# Minibinder mutations at the interface with a Bacteroidota pyrophosphokinase

The target is 2-amino-4-hydroxy-6-hydroxymethyldihydropteridine pyrophosphokinase from Bacteroidota.

Target sequence: MKINQVYLGLGSNLGNRQENLNMARLQISQNVGSIIAQSAIYETAAWGLKEQNDFLNQVICVSTKLQPLEVLAAVLAVELAMGRKRDLKWGARLIDIDVLYYNNEIIQLPELVVPHPFIQERRFVLAPLAEIAGALLHPQLQLSNAQLLEVCADTSEVRKKQ

Starting binder sequence: QKSWKEEYIEYLIYRAKKKIKLLEKKKKKGNPNEEQEKALKKLKKLLKLLEEYLKEYKHHHHHHHHHHYRITAKDFVEVKALLRR

Computed backbone of the complex, before any changes:
Amino acid sequence: MKINQVYLGLGSNLGNRQENLNMARLQISQNVGSIIAQSAIYETAAWGLKEQNDFLNQVICVSTKLQPLEVLAAVLAVELAMGRKRDLKWGARLIDIDVLYYNNEIIQLPELVVPHPFIQERRFVLAPLAEIAGALLHPQLQLSNAQLLEVCADTSEVRKKQ
Amino acid sequence: QKSWKEEYIEYLIYRAKKKIKLLEKKKKKGNPNEEQEKALKKLKKLLKLLEEYLKEYKHHHHHHHHHHYRITAKDFVEVKALLRR
């Protein structure tokens, strides 16, 4: 039975953002697999609205027996569950979960593209990703995450939090 | 009962509509930046694709072969990226 390494990006900009990340990690550990690494939490400015909540972002590595589409289904279910409120059909968006890498595989399915197509364009992804997986090679671009961070054109400020 | 995929697509449509309203309100006040205007146009286009997909998904859910939706996995990723901004 094969164990797979999956990198997931987590983001939250509404409500108690720290608790949303904590709850998402709990749900992932229960429904996807064991969290074997997690980055620090990074903050980046909300788009054009500096007085509103900034995004908190984190990257985690999960050890799982799930196949790629099963990982996708599980993380989307977490997003959906955290987006619901009892007295509203849909509440505030509490969590976003992106599948960044699945092993060293290239996946091109109607439902799933892995590696995530925007990794190289997003500093808020690359900073936490390089922290815990800097040496990991992007199977398509043939650059490590550390190298991708170095050449990233995104100049958005990304601040590491404690 | 409704499938998780159908419910998730409805969730994305809901979020896209809310983001569009926010961006349109900001444009109406006269101070959207160029990036926000591009995102508004793109999100409206992606919303149409999501709505079309949902309609077709509900109709063809029981056919397990060769149905080609216009929306792609990359489009879904882009919707989520725009919603995170």

All structures and binding effects described here are computed rather than measured, and may be mistaken.

## The binder's first helix and C-terminal region

Variant 1 mutates the starting binder, the initial baseline, with Tyr11 to Ser, Glu35 to Lys and Arg85 to Gln. It ranks far lower. On the first helix, Tyr11 covers the target's Leu80, Gly83 and Trp90, whereas the small serine only hydrogen-bonds to target Arg93. Lys35 leaves the target's Trp47 for Asp154 and Ser156, and Gln85 rests on Trp47 without the earlier backbone hydrogen bond. The new polar contacts may not repay the lost packing.

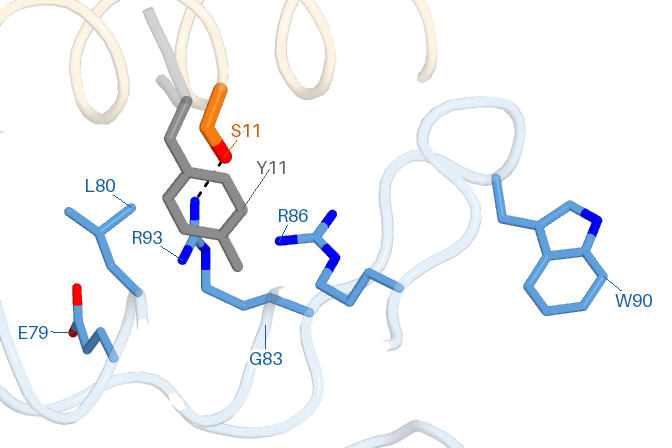
Tyr11 to Ser near target Leu80, Gly83, Trp90 and Arg93, with the old side chain gray, the new one orange and target residues blue. In every panel, a dashed line is a polar contact in that particular model; the description keeps to bonds found in a majority of the models.

Variant 2 combines Tyr14 to His, Glu35 to Leu and Lys80 to Tyr. Predicted binding is much weaker, and no reliable binding mode emerges. In the baseline, Tyr14 and Glu35 lie against the target's Trp90 and Trp47, respectively. Lys80, on the C-terminal helix, forms salt bridges with target Glu79 and Asp98 and hydrogen-bonds to the Ile97 backbone. A neutral tyrosine cannot supply that charge pairing, a plausible part of the loss.

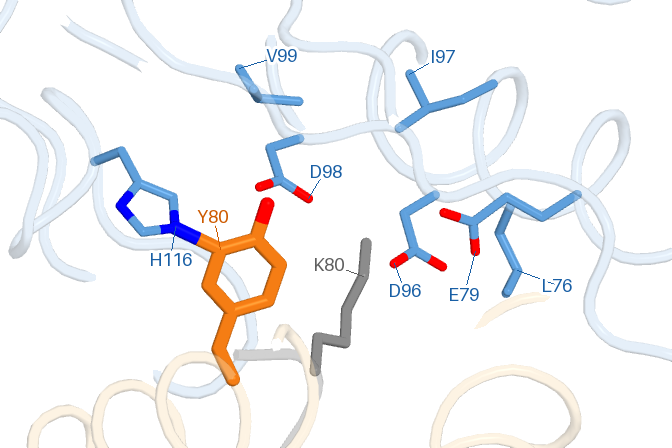
Lys80 to Tyr near target Glu79, Ile97 and Asp98.

Variant 3 carries Glu7 to Arg, Tyr8 to Lys, Tyr11 to Ala and Val77 to Ile. It comes out far behind in the prediction, with its placement uncertain. Arginine reverses a charge that pairs with the target's Arg84, and both tyrosine rings leave the target helix bearing Leu76 and Leu80. These changes look more disruptive than the methyl group added beside target Pro117 and Phe118, though none is tested alone.

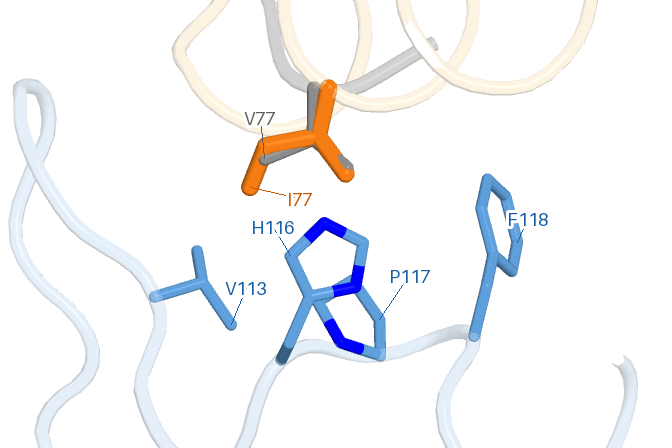
Val77 to Ile near target His116, Pro117 and Phe118.

Variant 4 introduces Trp4 to Met, Glu56 to Ser, Lys74 to Tyr and Arg85 to Gln. It ranks higher, and all four mutations enter the baseline. Flexible Met4 keeps tryptophan's contacts with the target's Ala73 and Leu76 and also reaches Ala77 and Leu80. Where Lys74 only grazes target Val113, tyrosine lies against both Val113 and Pro117. Gln85 retains the contacts with target Trp47, adds a backbone hydrogen bond to Gln52 and removes a positive charge near Arg122. Binder position 56 has no persistent contact. Broader nonpolar packing and reduced repulsion may both help, but Gln85 also occurs in variant 1 and evidently guarantees no gain.

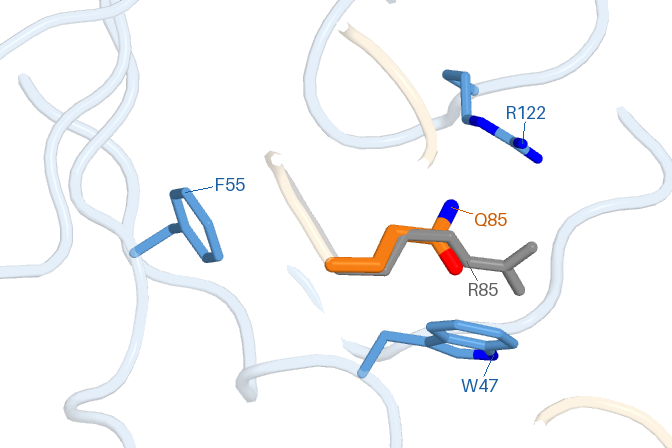
Arg85 to Gln near target Trp47, Phe55 and Arg122.

## Contacts around the target's Leu76 and Leu80

Variant 5, with Glu7 to Asp, Tyr11 to Pro and Tyr74 to Phe, is predicted to destabilize the complex relative to the new baseline. The shorter Asp7 still touches the target's Leu80 but loses the salt bridge to Arg84. Pro11 gives up tyrosine's packing, merely brushes target Ala92 and Arg93, and may strain the binder's helix. Phe74 keeps target Pro117 while exchanging Val113 for Phe118.

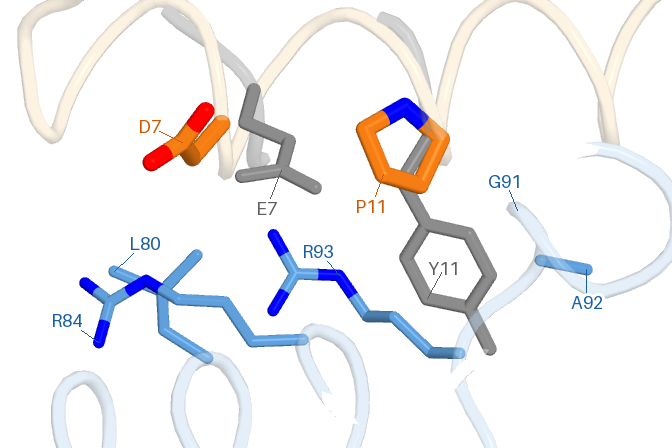
Tyr11 to Pro and Glu7 to Asp near target Leu80, Arg84, Ala92 and Arg93, with the old binder superimposed on the new pose.

In variant 6, the mutations are Tyr11 to Ser, Tyr14 to Ala and Thr72 to Ser, and predicted binding is weaker. Ser11 again trades ring packing for a hydrogen bond to the target's Arg93. Ala14 still touches target Trp90 but has no hydroxyl to bond to its backbone. Binder loop position 72 stays at the margin of the interface, so removing two rings from one helical face is the likelier cause.

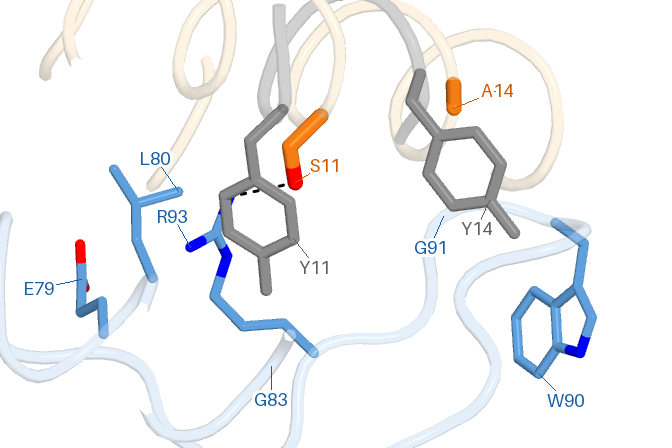
Tyr11 to Ser and Tyr14 to Ala near target Leu80, Gly83, Trp90 and Arg93.

Variant 7 makes the changes Tyr8 to Glu, Lys26 to Glu and Leu83 to Ile, and ranks lower. Tyr8 packs against the target's Leu76 and Glu79 and hydrogen-bonds to the latter. Glutamate keeps Leu76 and pairs with target Arg93, but sets a negative charge beside Glu79, which is probably unfavorable. The binder's Tyr11 also slips off target Leu80 and Gly83. Glu26 retains its contact with target Leu49, and Ile83 makes no lasting contact.

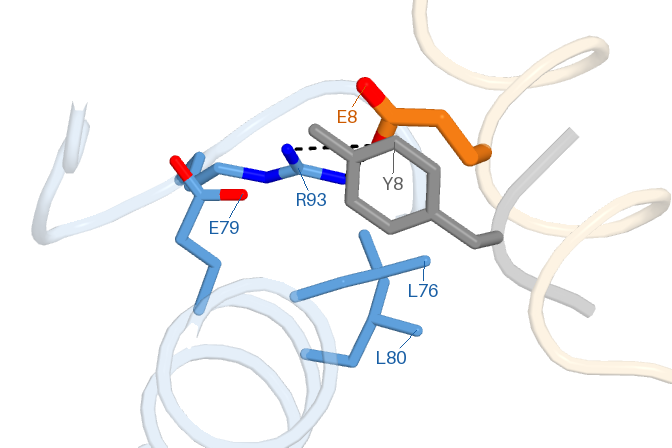
Tyr8 to Glu near target Leu76, Glu79 and Arg93.

Variant 8 joins Tyr8 to Val, Glu10 to Asp and Ala81 to Pro. It falls far behind in the prediction and lacks a well-defined pose. Valine cannot reproduce the hydrogen bond to the target's Glu79, and aspartate shortens a side chain that touches Trp90. Ala81 sits against target Phe118, and a proline there may distort the helix carrying the binder's Lys80 and Arg84.

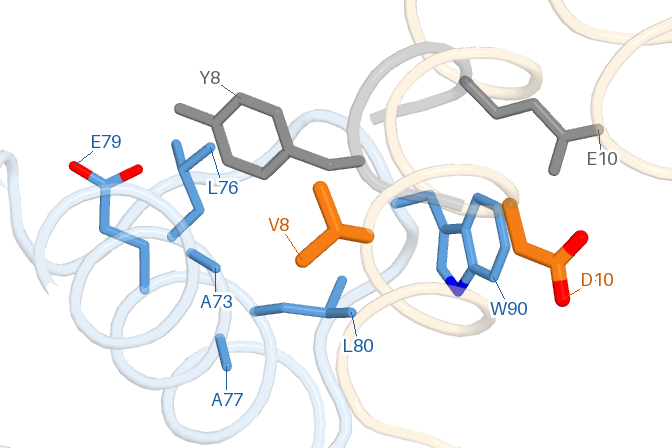
Tyr8 to Val and Glu10 to Asp near target Leu76, Glu79 and Trp90.

## Contacts with the target's loops and strands

Variant 9 contains Tyr11 to Val, Ala73 to Val, Arg84 to Ser and Gln85 to Val. These are predicted to destabilize the complex greatly, leaving its geometry unresolved. The binder's Ala73 makes a backbone hydrogen bond with target Pro110 and fits against Glu111 and Leu112, where branching may crowd it. The binder's Arg84 lies along target Phe55, Asp96 and Phe124, hydrogen-bonds to Asn57 and pairs with Asp98. Serine has neither the reach nor the charge for this role.

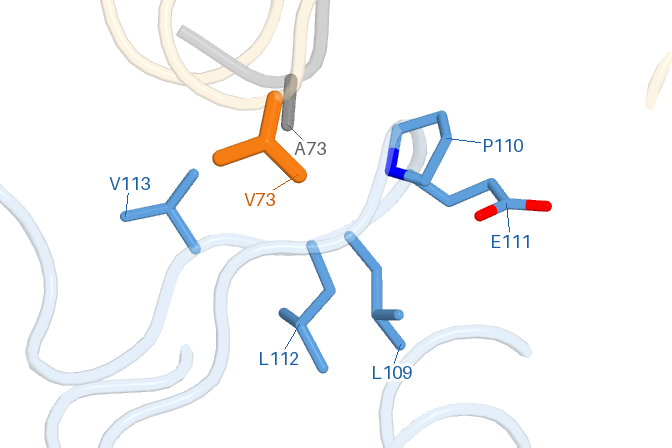
Ala73 to Val near target Pro110, Glu111 and Leu112, with the variant superimposed on the earlier design's pose.

Variant 10 tests Tyr8 to Leu, Glu10 to His and Arg15 to Val. It ranks much lower, and the model cannot place it reliably. Leucine preserves hydrophobic character but lacks a hydroxyl for the target's Glu79, while histidine alters the side chain next to Trp90. Valine forfeits the salt bridge from Arg15 to target Asp96. Removing the positive charge near target Arg93 apparently does not compensate.

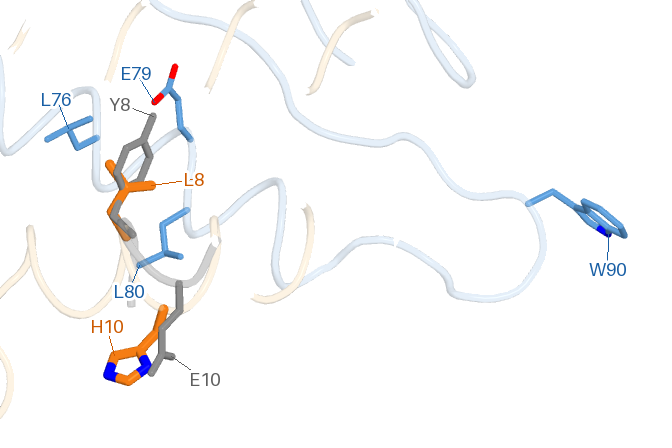
Tyr8 to Leu and Glu10 to His near target Leu76, Glu79 and Trp90.

For variant 11, comprising Tyr8 to Ala, Lys19 to Leu, Glu35 to Ala and Gln36 to Arg, predicted binding is far weaker. No dependable pose is obtained, so only the baseline contacts offer clues. Alanine removes the ring at the target's Leu76 and Glu79, and leucine cannot replace the hydrogen bond from Lys19 to target Gln52. The other two mutations alter the second helix where it meets target Trp47.

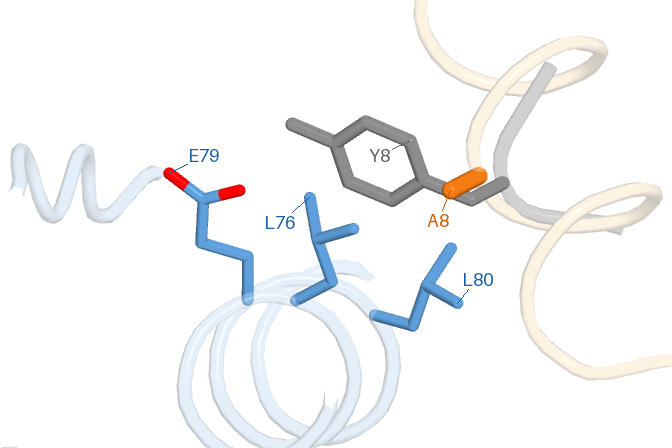
Tyr8 to Ala near target Leu76, Glu79 and Leu80.

Variant 12 brings together Arg15 to Pro, Val77 to Trp and Gln85 to His, and comes out behind in the prediction. Trp77 reaches the target's Val113 and hydrogen-bonds to His116, keeping Pro117 but losing Phe118. Pro15 abandons the salt bridge to target Asp96 and may bend the first helix. His85 still touches target Trp47 without the backbone hydrogen bonds to Trp47 and Gln52. The larger ring's new contacts seem insufficient to offset these losses.

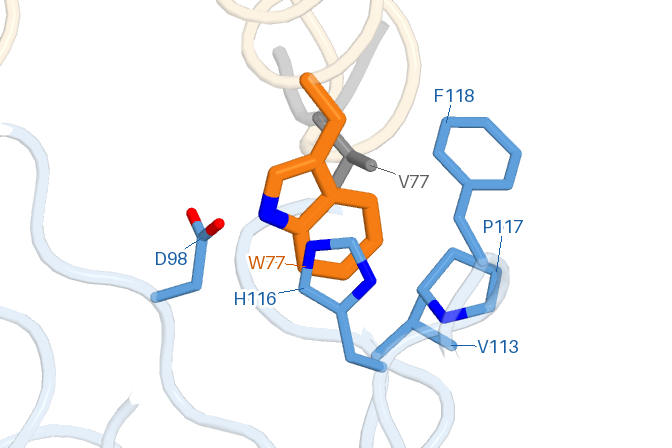
Val77 to Trp near target Val113, His116, Pro117 and Phe118.

Variant 13 has Met4 to Val, Lys19 to Tyr, Glu35 to Tyr and Ala73 to Ile. It ranks far below the baseline, with no trustworthy arrangement of the chains. Valine has less reach than Met4 along the target helix, and the tyrosines add bulk near target Leu49 and Trp47. As in variant 9, a branched residue replaces the alanine beside target Pro110. This suggests limited room there, although neither variant isolates the effect.

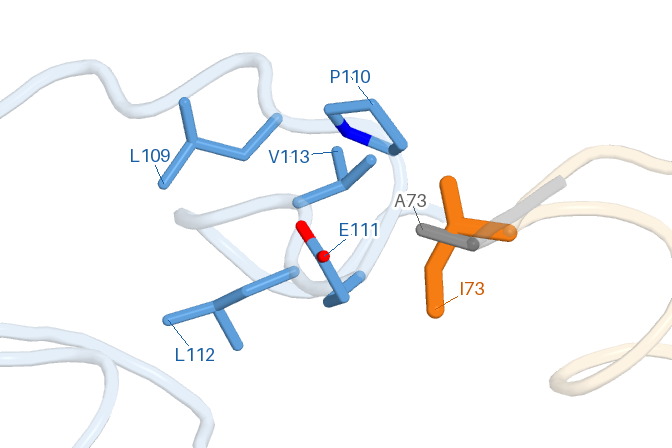
Ala73 to Ile near target Pro110, Glu111 and Leu112.

Variant 14 applies Tyr11 to Ser, Leu22 to Ala and Val77 to Gln. Predicted binding is essentially unchanged, and the baseline is retained. Ser11 now hydrogen-bonds to the target's Gly91 backbone as well as Arg93. Ala22 settles against target Leu49 and Glu51, where leucine only skims Leu49. Gln77 loses target Phe118 but lies against His116 and Pro117 and bonds to the Val113 backbone. These gains may balance the lost packing and the loss of the binder's Tyr8 contacts with target Glu79. Neither Tyr11 nor Val77 therefore appears indispensable.

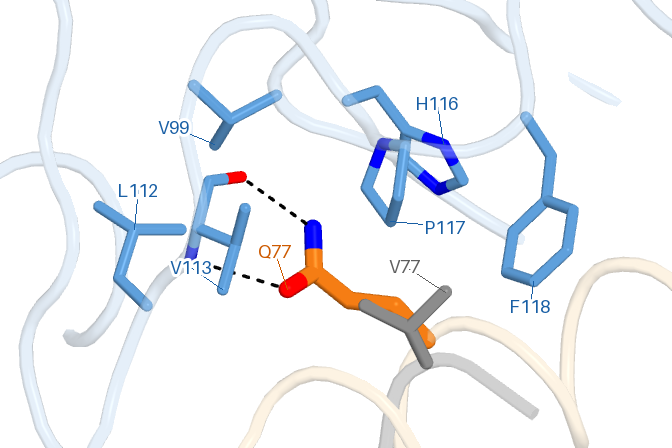
Val77 to Gln near target Val113, His116, Pro117 and Phe118.

Variant 15 consists of Glu7 to Asn, Arg15 to Ser, Leu22 to Val and Val77 to Arg. The set is predicted to destabilize the complex severely, and its pose is uncertain. Neutral residues at positions 7 and 15 cannot form the salt bridges to the target's Arg84 and Asp96. Arginine brings a long, charged side chain to target Pro117 and Phe118, where it may fit poorly. Binder position 22 has little contact to lose.

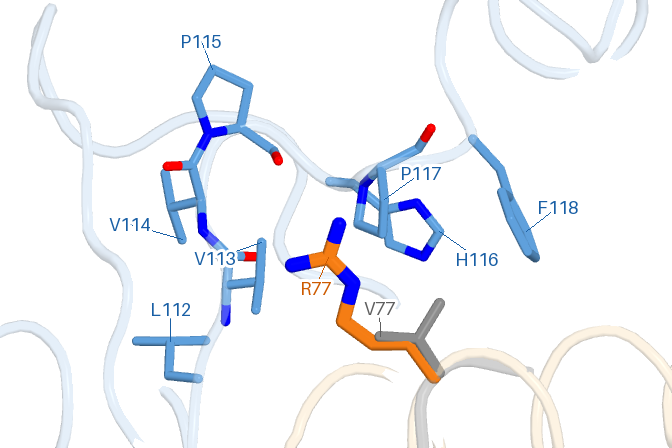
Val77 to Arg near target His116, Pro117 and Phe118, with the variant superimposed on the earlier design's pose.

## The binder's N-terminal segment and the target helix

With Met4 to Leu, Tyr8 to Pro and Arg15 to Gln, variant 16 ranks much lower and yields no credible pose. Leucine is a conservative replacement against the target's Ala73, Leu76 and Leu80. Proline, however, removes the ring and hydroxyl facing target Glu79 and interrupts helical hydrogen bonding, while glutamine lacks the charge to pair with Asp96. These two are the more plausible causes.

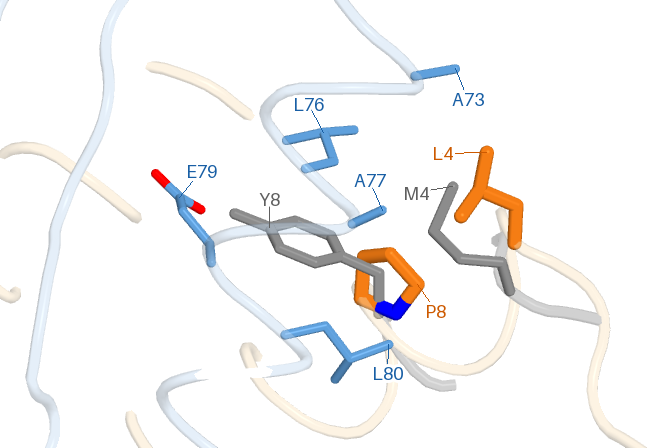
Met4 to Leu and Tyr8 to Pro near target Ala73, Leu76, Glu79 and Leu80, with the variant superimposed on the earlier design's pose.

Variant 17 introduces Glu7 to Gln, Tyr57 to Leu and Thr72 to Ser. It comes out ahead in the prediction and becomes the baseline, with all three mutations retained. Gln7 stays against the target's Leu80 but gives up Arg84, so that salt bridge appears dispensable. Binder position 57 has no persistent target contact, and Ser72, like threonine, only brushes target Pro110. The binder's Glu10 contact and Tyr14 hydrogen bond with target Trp90 also disappear. The contacts do not explain the gain.

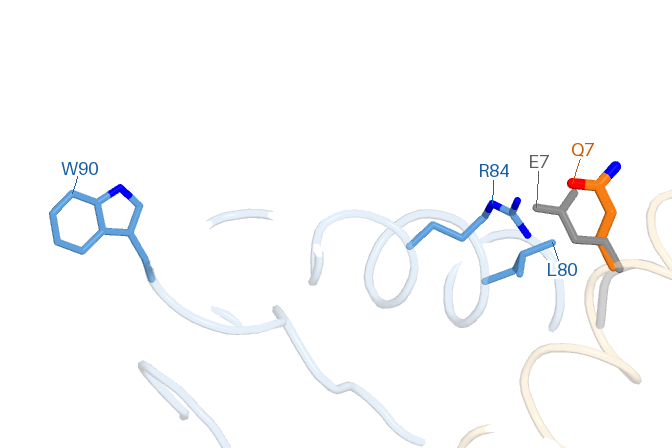
Glu7 to Gln near target Leu80, Arg84 and Trp90.

Variant 18 combines Tyr8 to Val, Lys18 to Asp, Gln36 to Asp and Val77 to Asn. Predicted binding is far weaker, and the binder adopts a different pose. Val8 loses the target's Glu79 and lies against Leu72, Ala73, Leu76 and Glu111. Asp36 loses glutamine's packing and hydrogen bond with target Trp47, and Asn77 only grazes Pro117. Binder position 18 stays clear of the target. Weakening several separate anchors at once probably allows the shift.

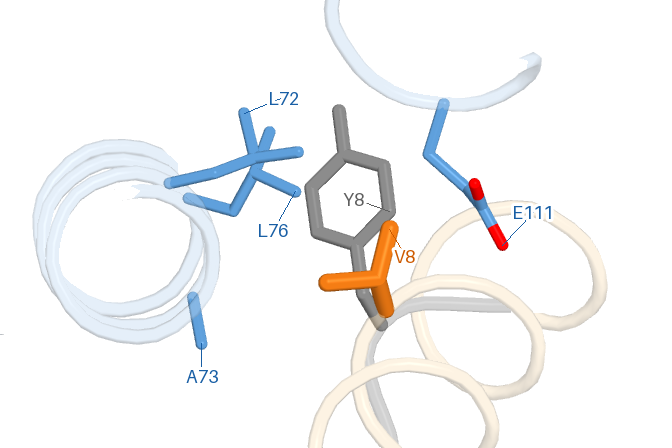
Tyr8 to Val near target Leu72, Ala73, Leu76 and Glu111, with the old binder superimposed on the new pose.

## The resulting interface

The best design is variant 17, which ranks higher than the start and has a confidently predicted interface. It carries Trp4 to Met, Glu7 to Gln, Glu56 to Ser, Tyr57 to Leu, Thr72 to Ser, Lys74 to Tyr and Arg85 to Gln.

Final binder sequence: QKSMKEQYIEYLIYRAKKKIKLLEKKKKKGNPNEEQEKALKKLKKLLKLLEEYLKSLKHHHHHHHHHHYRISAYDFVEVKALLRQ

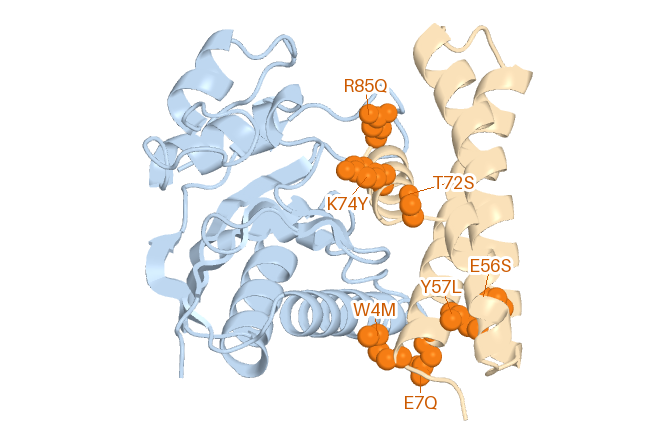
The final complex, with the target pale blue, the binder pale orange and side chains that differ from the start as orange spheres.

Because every variant changes several residues, preferences at single positions remain inferences. The predictions favor nonpolar cover for the target helix around Leu76 and Leu80, supplied by the binder's Met4, Tyr8 and Tyr11. Every variant replacing Tyr8 falls behind, whereas serine at position 11 is tolerated in one combination. The target's Glu79, Asp96 and Asp98 are matched by long, positive side chains at binder positions 15, 80 and 84.

Along the target segment from Pro110 to Phe118, the predictions favor a small Ala73, an aromatic Tyr74 and a compact Val77 and Ala81 on the binder, with glutamine a possible alternative at 77. At the target loop from Trp47 to Gln52, they favor keeping the binder's Lys19, Glu35 and Gln36 for packing and hydrogen bonding, with neutral Gln85 near target Arg122. They disfavor proline in the contacting helices, branching at binder position 73, a negative charge facing target Glu79, and removal of the positive side chains that meet the target's acidic residues.